The target is a stress responsive protein from Bacillota.

Target sequence: MIRHVVCFRFKESEKSALGAAKELLLSMDGKVPSAKKIAVHLDELKSARSFDLMLEVWLEDFAALEEYQRDAYHAGTVKPFMHEKGETSVSMDFTE

Starting nanobody, numbered sequentially along the chain: QVQLVESGGGLVQAGGSLRLSCAASGFTVSDYDAAWYRQAPGKEREWVAAILAIGDATRYADSVKGRFTISRDNAKNTVYLQMNSLKPEDTAVYYCNVDVVERSGIIRFYWGQGTQVTVSA

Predicted structure:
């Protein structure tokens, strides 16, 4: 099983959308078959180096990650919202 | 400094063709994954096609597979979407997106302003 982790920083003008982003990301559970588990957390410290939102997705393997990235709901609904509101991200992928 | 500018949209009859261009400046577009998205009136934005930096691998949404081709011209620093056999359902604003990896390792999301494609019956 692999874990796909992404931290997003939103545009300053869009930070009010972080709550909606969290709900949208969590909505992939049950709609994106390859995503076995989803966790989303908002940053509370708000330091100069902090990101705004962390997404974690549990997937069977790296082939499932490719299916996740191409999934119709993820690619057509979730990713456009995150890319419209977000400015930057960082990611980490690993086997557990 | 970094900019994406879409062009090539317009009005076309069903069955026709258009080629969209996404001209990049401020970075080398072939170093990164690029994608086309579209948004029809009253609908959510949907992914259409992607071209990956590694191996120039391409991906397509089922609704456009076999009709649309994404490509890249490194000399012109431009990503293309060749759209053939156009249908009225393809009517939308088309957006180019590139996820640029900066020296720090941070991925920055760039979008163009969009180009309108209208397919009449």
């Amino acid at each position: 099983m692999i874990r796909h982790v992404v931290c997003f920083r939103f545009k300053e003008s869009e930070k009010s959308a972080l709550g909606a982003a969290k709900e949208l990301l969590l909505s992939m559970d049950g709609k994106v078959p390859s995503a076995k588990k989803i966790a989303v957390h908002l940053d509370e410290l708000k330091s100069a180096r902090s990101f705004d939102l962390m997404l974690e997705v549990w997937l069977e393997d790296f082939a499932a990650l490719e299916e996740y990235q191409r999934d119709a709901y993820h690619a057509g609904t979730v990713k456009p919202f995150m890319h419209e509101k977000g400015e930057t991200s960082v990611s980490m992928d690993f086997t557990e | 400094q970094v900019q994406l500018v879409e062009s090539g949209g317009g009005l076309v009859q069903a069955g026709g063709s258009l080629r969209l261009s996404c001209a990049a400046s401020g970075f080398t577009v072939s170093d990164y994954d690029a994608a086309w998205y579209r948004q029809a009136p009253g609908k959510e934005r949907e992914w259409v096609a992607a071209i990956l930096a590694i191996g120039d691998a391409t991906r397509y949404a089922d609704s456009v597979k076999g009709r649309f081709t994404i490509s890249r011209d490194n000399a012109k620093n431009t990503v293309y979407l060749q759209m053939n056999s156009l249908k009225p359902e393809d009517t939308a604003v088309y957006y180019c997106n590139v996820d640029v990896v900066e020296r720090s390792g941070i991925i920055r999301f760039y979008w163009g302003q969009g180009t309108q494609v209208t397919v009449s019956a």

Structures and binding effects alike are computed, and none was measured.

The first mutant has leucine in place of Arg59 (CDR2), aspartate in place of Asn97 and phenylalanine in place of Ile107 (both CDR3). Originally, Arg59 forms a salt bridge with target Glu66 and lies against the like-charged Arg70, Asn97 grazes target His83, and Ile107 makes a backbone hydrogen bond with target Ser89. These substitutions undermine the predicted interaction. The mutant cannot be placed reliably, and their effects cannot be separated.

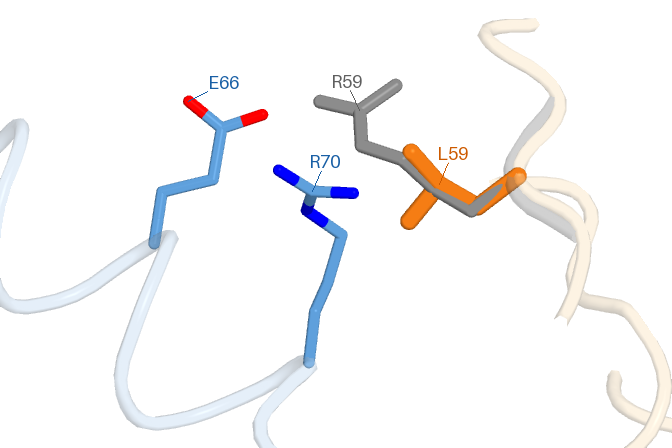
Leucine in place of Arg59, overlaid on the earlier pose near target Glu66 and Arg70, with the old side chain gray, the new one orange and target residues blue. Only one of the repeated predictions is pictured each time, with dashes for its possible hydrogen bonds; the text follows the consensus of the predictions, so the two can differ.

The second mutant has tyrosine in place of CDR3 Arg108, which pairs with target Glu87 and rests on Thr88. The modelled interface is plausibly less stable. No dependable pose emerges, perhaps because a neutral ring cannot replace a long, positive side chain beside the glutamate.

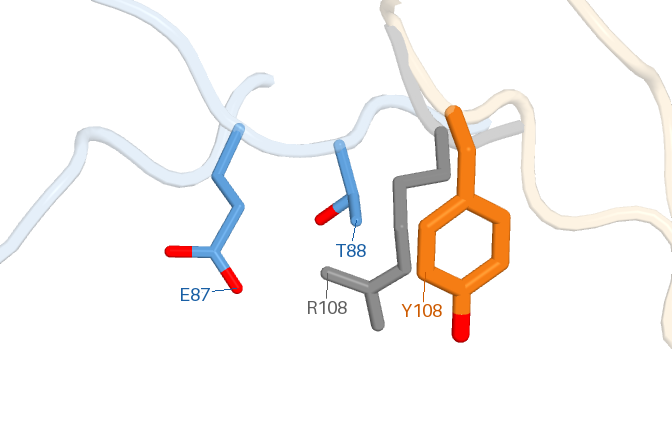
Tyrosine in place of Arg108, with target Glu87 and Thr88.

Next, methionine in place of Asn97 accompanies histidine in place of Arg108, altering the residues at target His83 and Glu87, respectively. Binding would probably be compromised, according to the prediction. The pose is uncertain, and although histidine is shorter than arginine and mostly uncharged, neither substitution is isolated here.

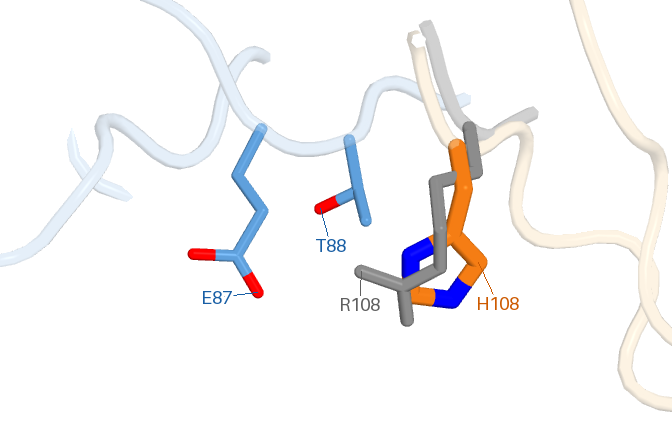
Histidine in place of Arg108, with target Glu87 and Thr88.

The binder is then altered by valine in place of Leu52, arginine in place of Gly55 and threonine in place of Ile107. The first two sites, in CDR2, have no steady contact, while Ile107 bonds to the target Ser89 backbone. The predicted grip tightens, and this mutant becomes the parent. Val52 brushes target Gln69 and Arg70, Arg55 just reaches Glu66, Thr107 keeps the backbone bond, and Asn97 settles against His83. Positive charge near the glutamate may help, as may threonine's preference for extended backbones.

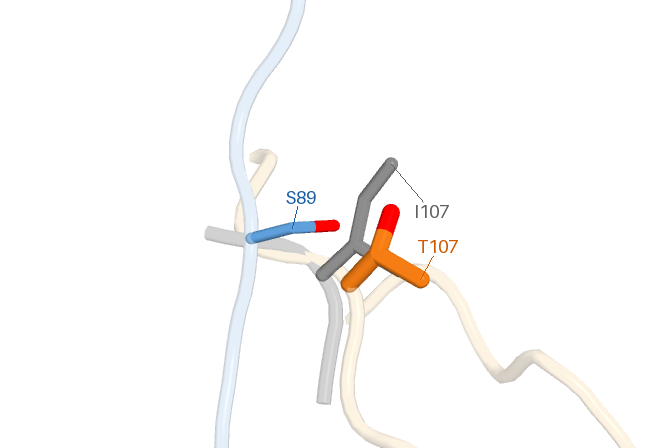
Threonine in place of Ile107, with target Ser89.

Proline in place of Arg108 removes the side chain that engages target Glu87 and Thr88. Against the parent, predicted binding is much weaker. No convincing pose is found. Besides losing the charge, proline probably distorts the stretch of CDR3 that runs along the target strand.

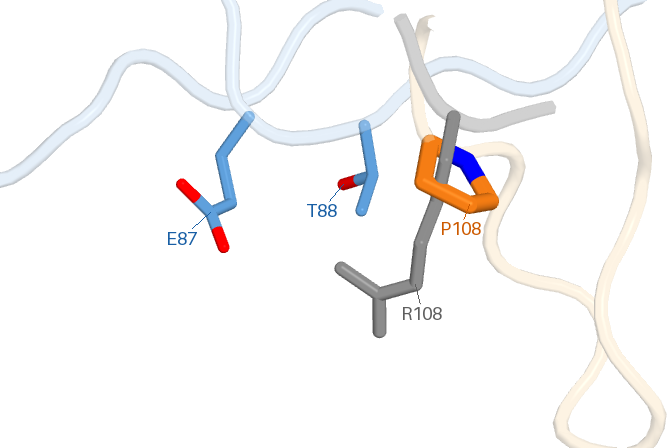
Proline in place of Arg108, with target Glu87 and Thr88.

Another mutant has leucine in place of Asp33 (CDR1), glutamate in place of Asp99 and leucine in place of Phe109 (both CDR3). Both aspartates form salt bridges with target Lys79, and Asp99 also hydrogen-bonds to His83. Phe109 nestles among target Phe8, His83 and residues 86 to 89. The predicted interaction is severely undermined. With no reliable pose, lost charge, altered reach and the missing aromatic ring are all possible causes.

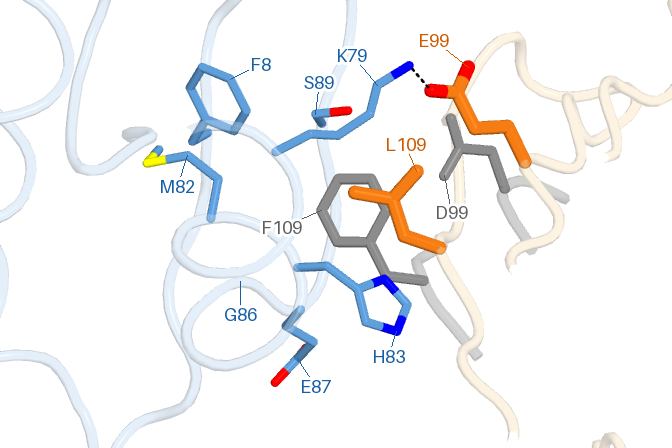
Leucine in place of Phe109 and glutamate in place of Asp99, with target Phe8, Lys79, His83 and neighbors.

Alanine in place of Thr107, the backbone partner of target Ser89, is combined with tryptophan in place of Phe109, which contacts target Phe8 and His83. The modelled interface is plausibly far less stable. The binder's position is unresolved. Tryptophan may be too large for the site, and alanine favors a strand less than threonine does.

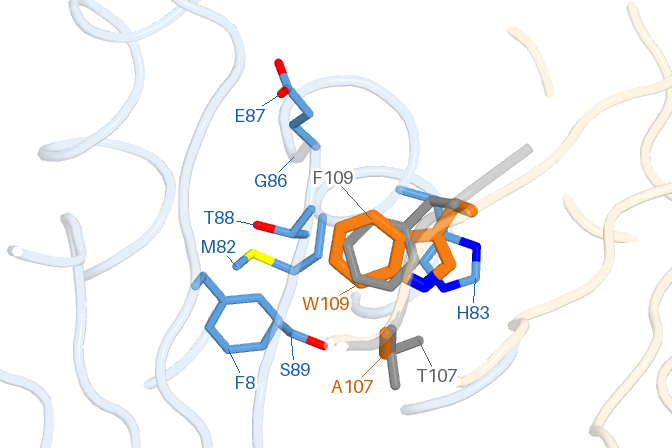
Tryptophan in place of Phe109 and alanine in place of Thr107, with target Phe8, His83, Ser89 and neighbors.

Leucine in place of Arg59 is paired with phenylalanine in place of Thr107. In this parent, Arg59 lies against target Arg70 and hydrogen-bonds to its backbone, while Thr107 bonds to Ser89. Predicted binding would probably be badly compromised. No pose is trustworthy. Leucine's side chain cannot donate a hydrogen bond, though the bulky ring at 107 could equally be responsible.

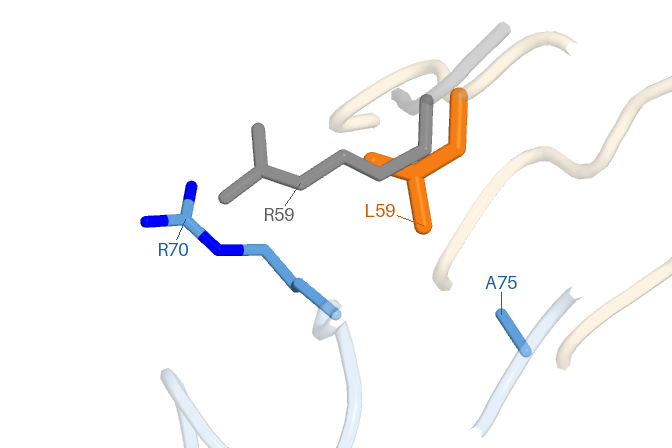
Leucine in place of Arg59, with target Arg70 and Ala75.

The next mutant carries serine in place of Asp33, a partner of target Lys79, and valine in place of CDR3 Ile106, which lies on target Thr88 and Val90. The predicted grip stays about as it was, and the parent is retained. Ser33 has no steady contact, while Val106 preserves both of isoleucine's. Framework Trp47 gains target Ala72, and Arg59's charge no longer sits close to target Arg70. The Asp33 salt bridge appears dispensable, unless these shifts offset its loss.

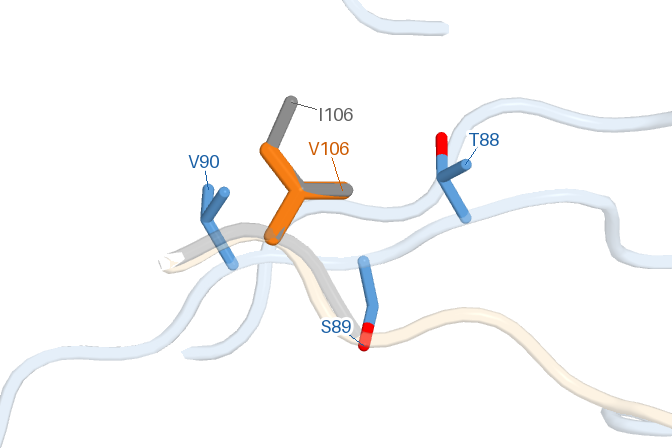
Valine in place of Ile106, with target Thr88, Ser89 and Val90.

Glutamate in place of Asp33, leucine in place of Thr107 and proline in place of Arg108 change the partners of target Lys79, Ser89 and Glu87, respectively. Relative to the parent, computed binding is far weaker. No credible pose results. Proline alone has a similar effect, so little can be inferred about the other two.

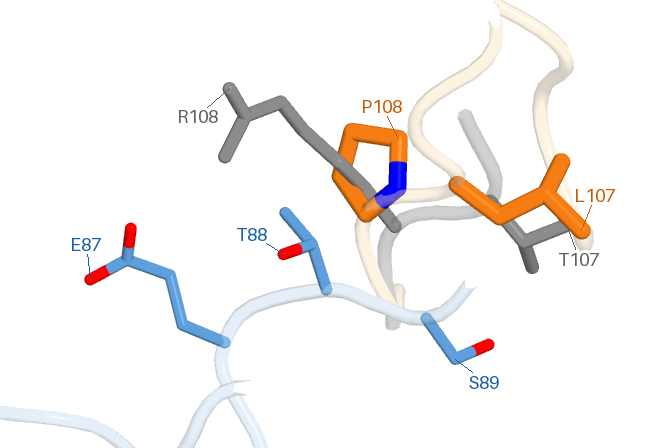
Leucine in place of Thr107 and proline in place of Arg108, with target Glu87, Thr88 and Ser89.

Tryptophan in place of Asp99 replaces the carboxylate shared by target Lys79 and His83. Due to this substitution, the predicted interaction is greatly undermined. The mutant has no well-defined placement, suggesting that a large, uncharged ring suits this polar site poorly.

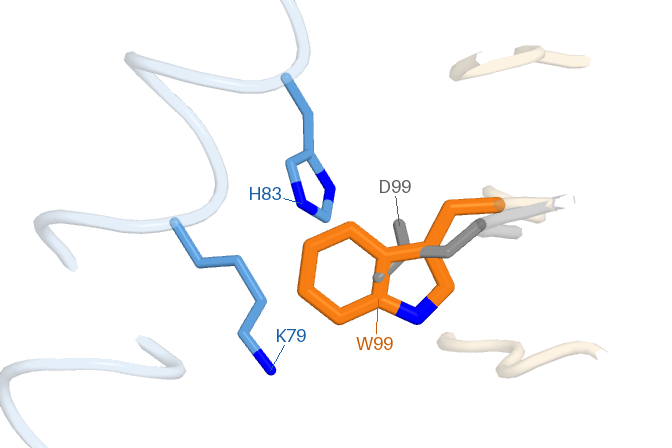
Tryptophan in place of Asp99, with target Lys79 and His83.

Leucine in place of Val52 restores the starting residue, alongside methionine in place of Asn97. Val52 only skims target Gln69 and Arg70, whereas Asn97 now touches and hydrogen-bonds to His83. The modelled interface is plausibly more stable, and both substitutions enter the parent. Leu52 lies against target Arg70 and Met97 against His83. Better nonpolar packing may outweigh the losses: the hydrogen bond at 97, Asp99's salt bridge, and the contacts of Trp47 with target Ala75 and Phe109 with target Thr88.

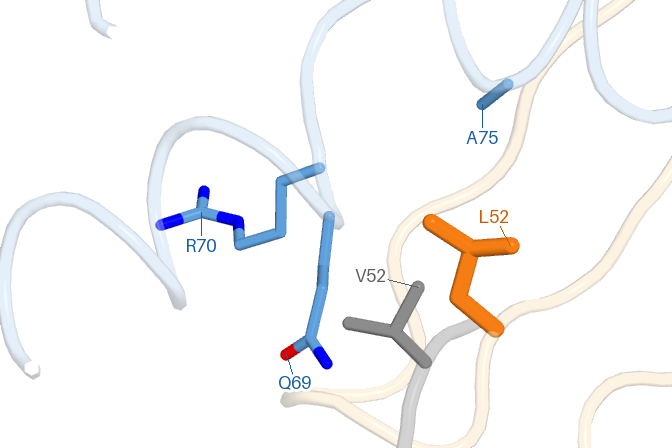
Leucine in place of Val52, with target Gln69, Arg70 and Ala75.

Histidine in place of Arg108 is now tested alone, at the site touching target Glu87 and Thr88. Predicted binding would probably be compromised. His108 keeps the Thr88 contact but forms no salt bridge, so both reach and charge may matter.

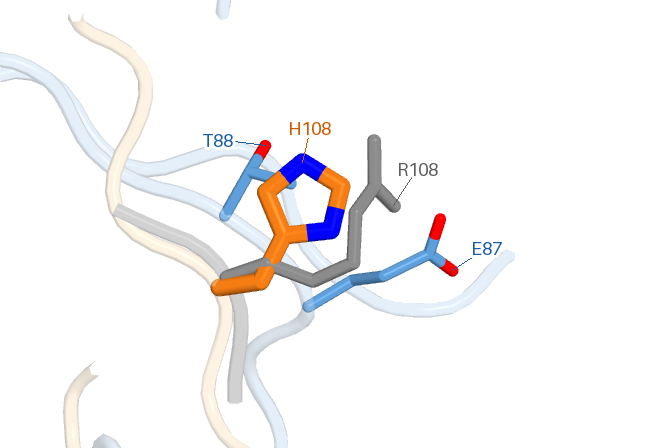
Histidine in place of Arg108, with target Glu87 and Thr88.

CDR2 is altered by threonine in place of Ile54 and tyrosine in place of Arg55. Ile54 rests on target Glu66 and Arg70, and Arg55 forms a salt bridge with Glu66 despite the nearby Arg70. The predicted grip loosens. Thr54 only grazes Arg70 and Tyr55 has no steady contact, although framework Trp111 gains target His83. Losing nonpolar packing and a charge pair on the target helix is the likely cause.

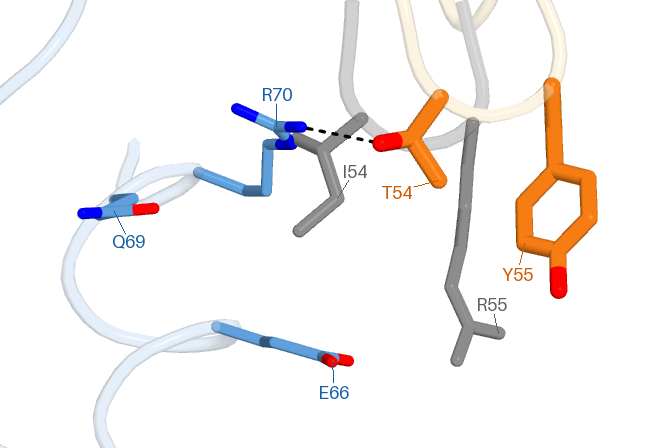
Threonine in place of Ile54 and tyrosine in place of Arg55, with target Glu66, Gln69 and Arg70.

A further mutant has glutamate in place of Arg59, serine in place of Asp99 and lysine in place of Arg108. The old residues engage, in turn, the target's Arg70 backbone and Ala72, its His83, and its Glu87 and Thr88. Compared with the parent, predicted binding is weaker. Glu59 touches target Ala75, Ser99 loses steady contact, and Lys108 retains only Thr88, despite its charge. New contacts from Phe109 to target Thr88 and Trp111 to target Glu84 apparently cannot make up for the lost polar bonds.

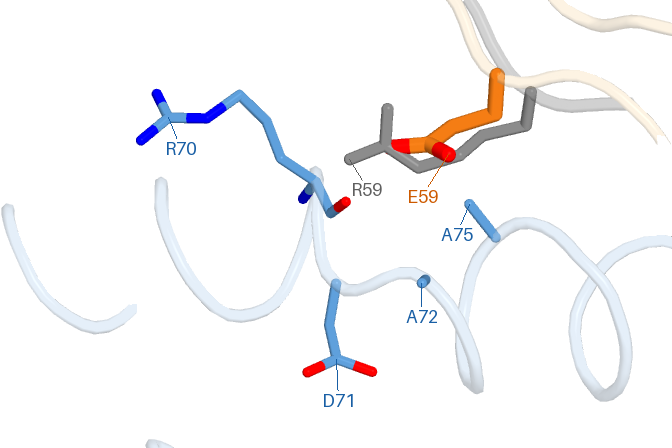
Glutamate in place of Arg59, with target Arg70, Asp71, Ala72 and Ala75.

Valine in place of Ile54, which contacts target Glu66 and Arg70, comes with proline in place of CDR3 Val101, which has no steady contact. The predicted interaction is reinforced, giving a new parent. Val54 keeps both contacts, Pro101 makes none consistently, and Phe109 gains packing against target Thr88 and Ser89. Proline may stiffen the loop in a useful shape, but its contribution is not isolated.

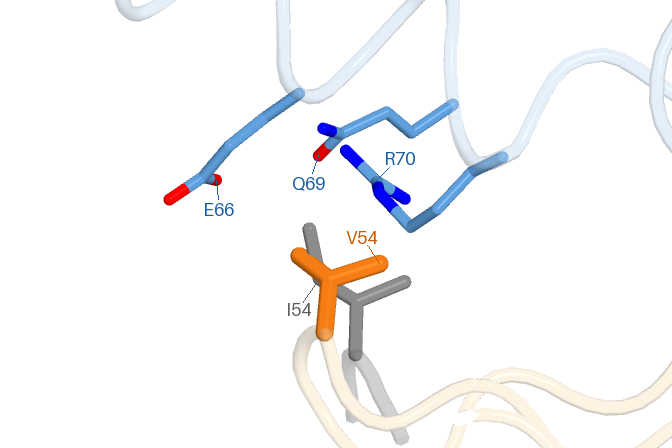
Valine in place of Ile54, with target Glu66, Gln69 and Arg70.

Histidine in place of Arg108 is tested in this parent, where the arginine touches only target Thr88. The modelled interface is plausibly less stable. His108 keeps that contact, but Phe109 loses its own with Thr88. Arginine's advantage therefore seems to extend beyond the salt bridge, perhaps to positioning its neighbor.

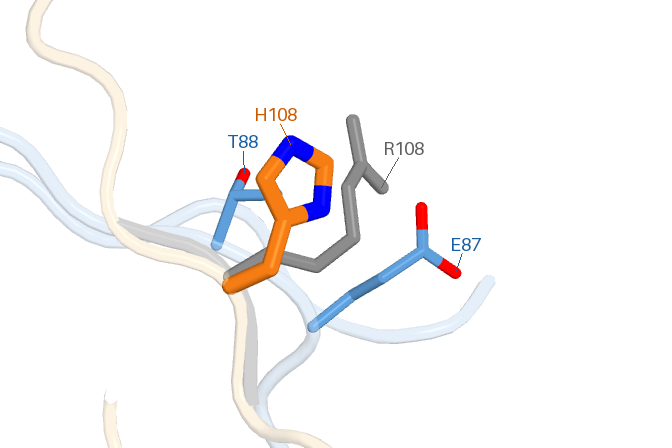
Histidine in place of Arg108, with target Glu87 and Thr88.

Glycine in place of Asp31 changes a CDR1 residue without steady target contact. Predicted binding would probably be improved, and the substitution is kept. Gly31 also stays clear, but Tyr37 gains target Glu84, Val54 gains Gln69 and Trp111 gains His83. The effect is presumably indirect, and the contacts do not reveal its cause.

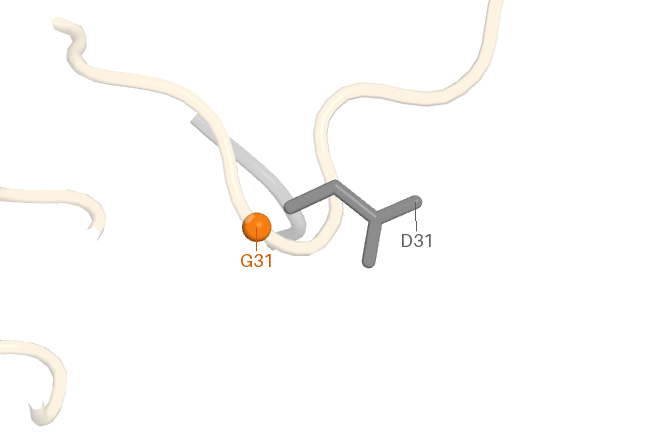
Glycine in place of Asp31, with no target residue close enough to be drawn.

This mutant is the best overall, with a confidently modelled interface and far better predicted binding than the starting nanobody. It differs from the start at Gly31, Val54, Arg55, Met97, Pro101 and Thr107.

Final sequence: QVQLVESGGGLVQAGGSLRLSCAASGFTVSGYDAAWYRQAPGKEREWVAAILAVRDATRYADSVKGRFTISRDNAKNTVYLQMNSLKPEDTAVYYCMVDVPERSGITRFYWGQGTQVTVSA

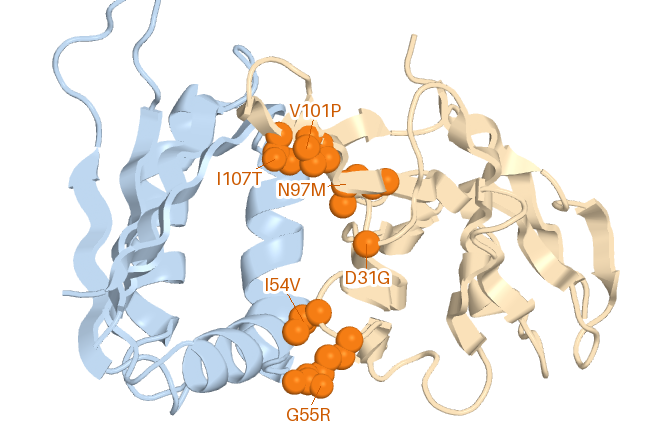
The final complex, with the target pale blue, the binder pale orange and side chains that differ from the start as orange spheres.

The predictions favor a CDR3 that pairs backbone to backbone with target Glu87 and Ser89. Along it, the binder is best served by a branched nonpolar residue at 106, threonine at 107, phenylalanine at 109 and arginine at 108, which again pairs with Glu87 in the final model. At target His83, they favor Met97 and Asp99, with framework Tyr37, Arg45, Trp47 and Trp111 covering the same helix. Around target Glu66 and Arg70, they favor nonpolar residues at 52 and 54 and arginines at 55 and 59. Gly31 and possibly Pro101 help without steady contact. The clearest things to avoid are replacing Arg108, especially with proline, and putting tryptophan at 99. Changes to Arg59 or Phe109 and bulky residues at 107 are also disfavored, though they were tested only in combination.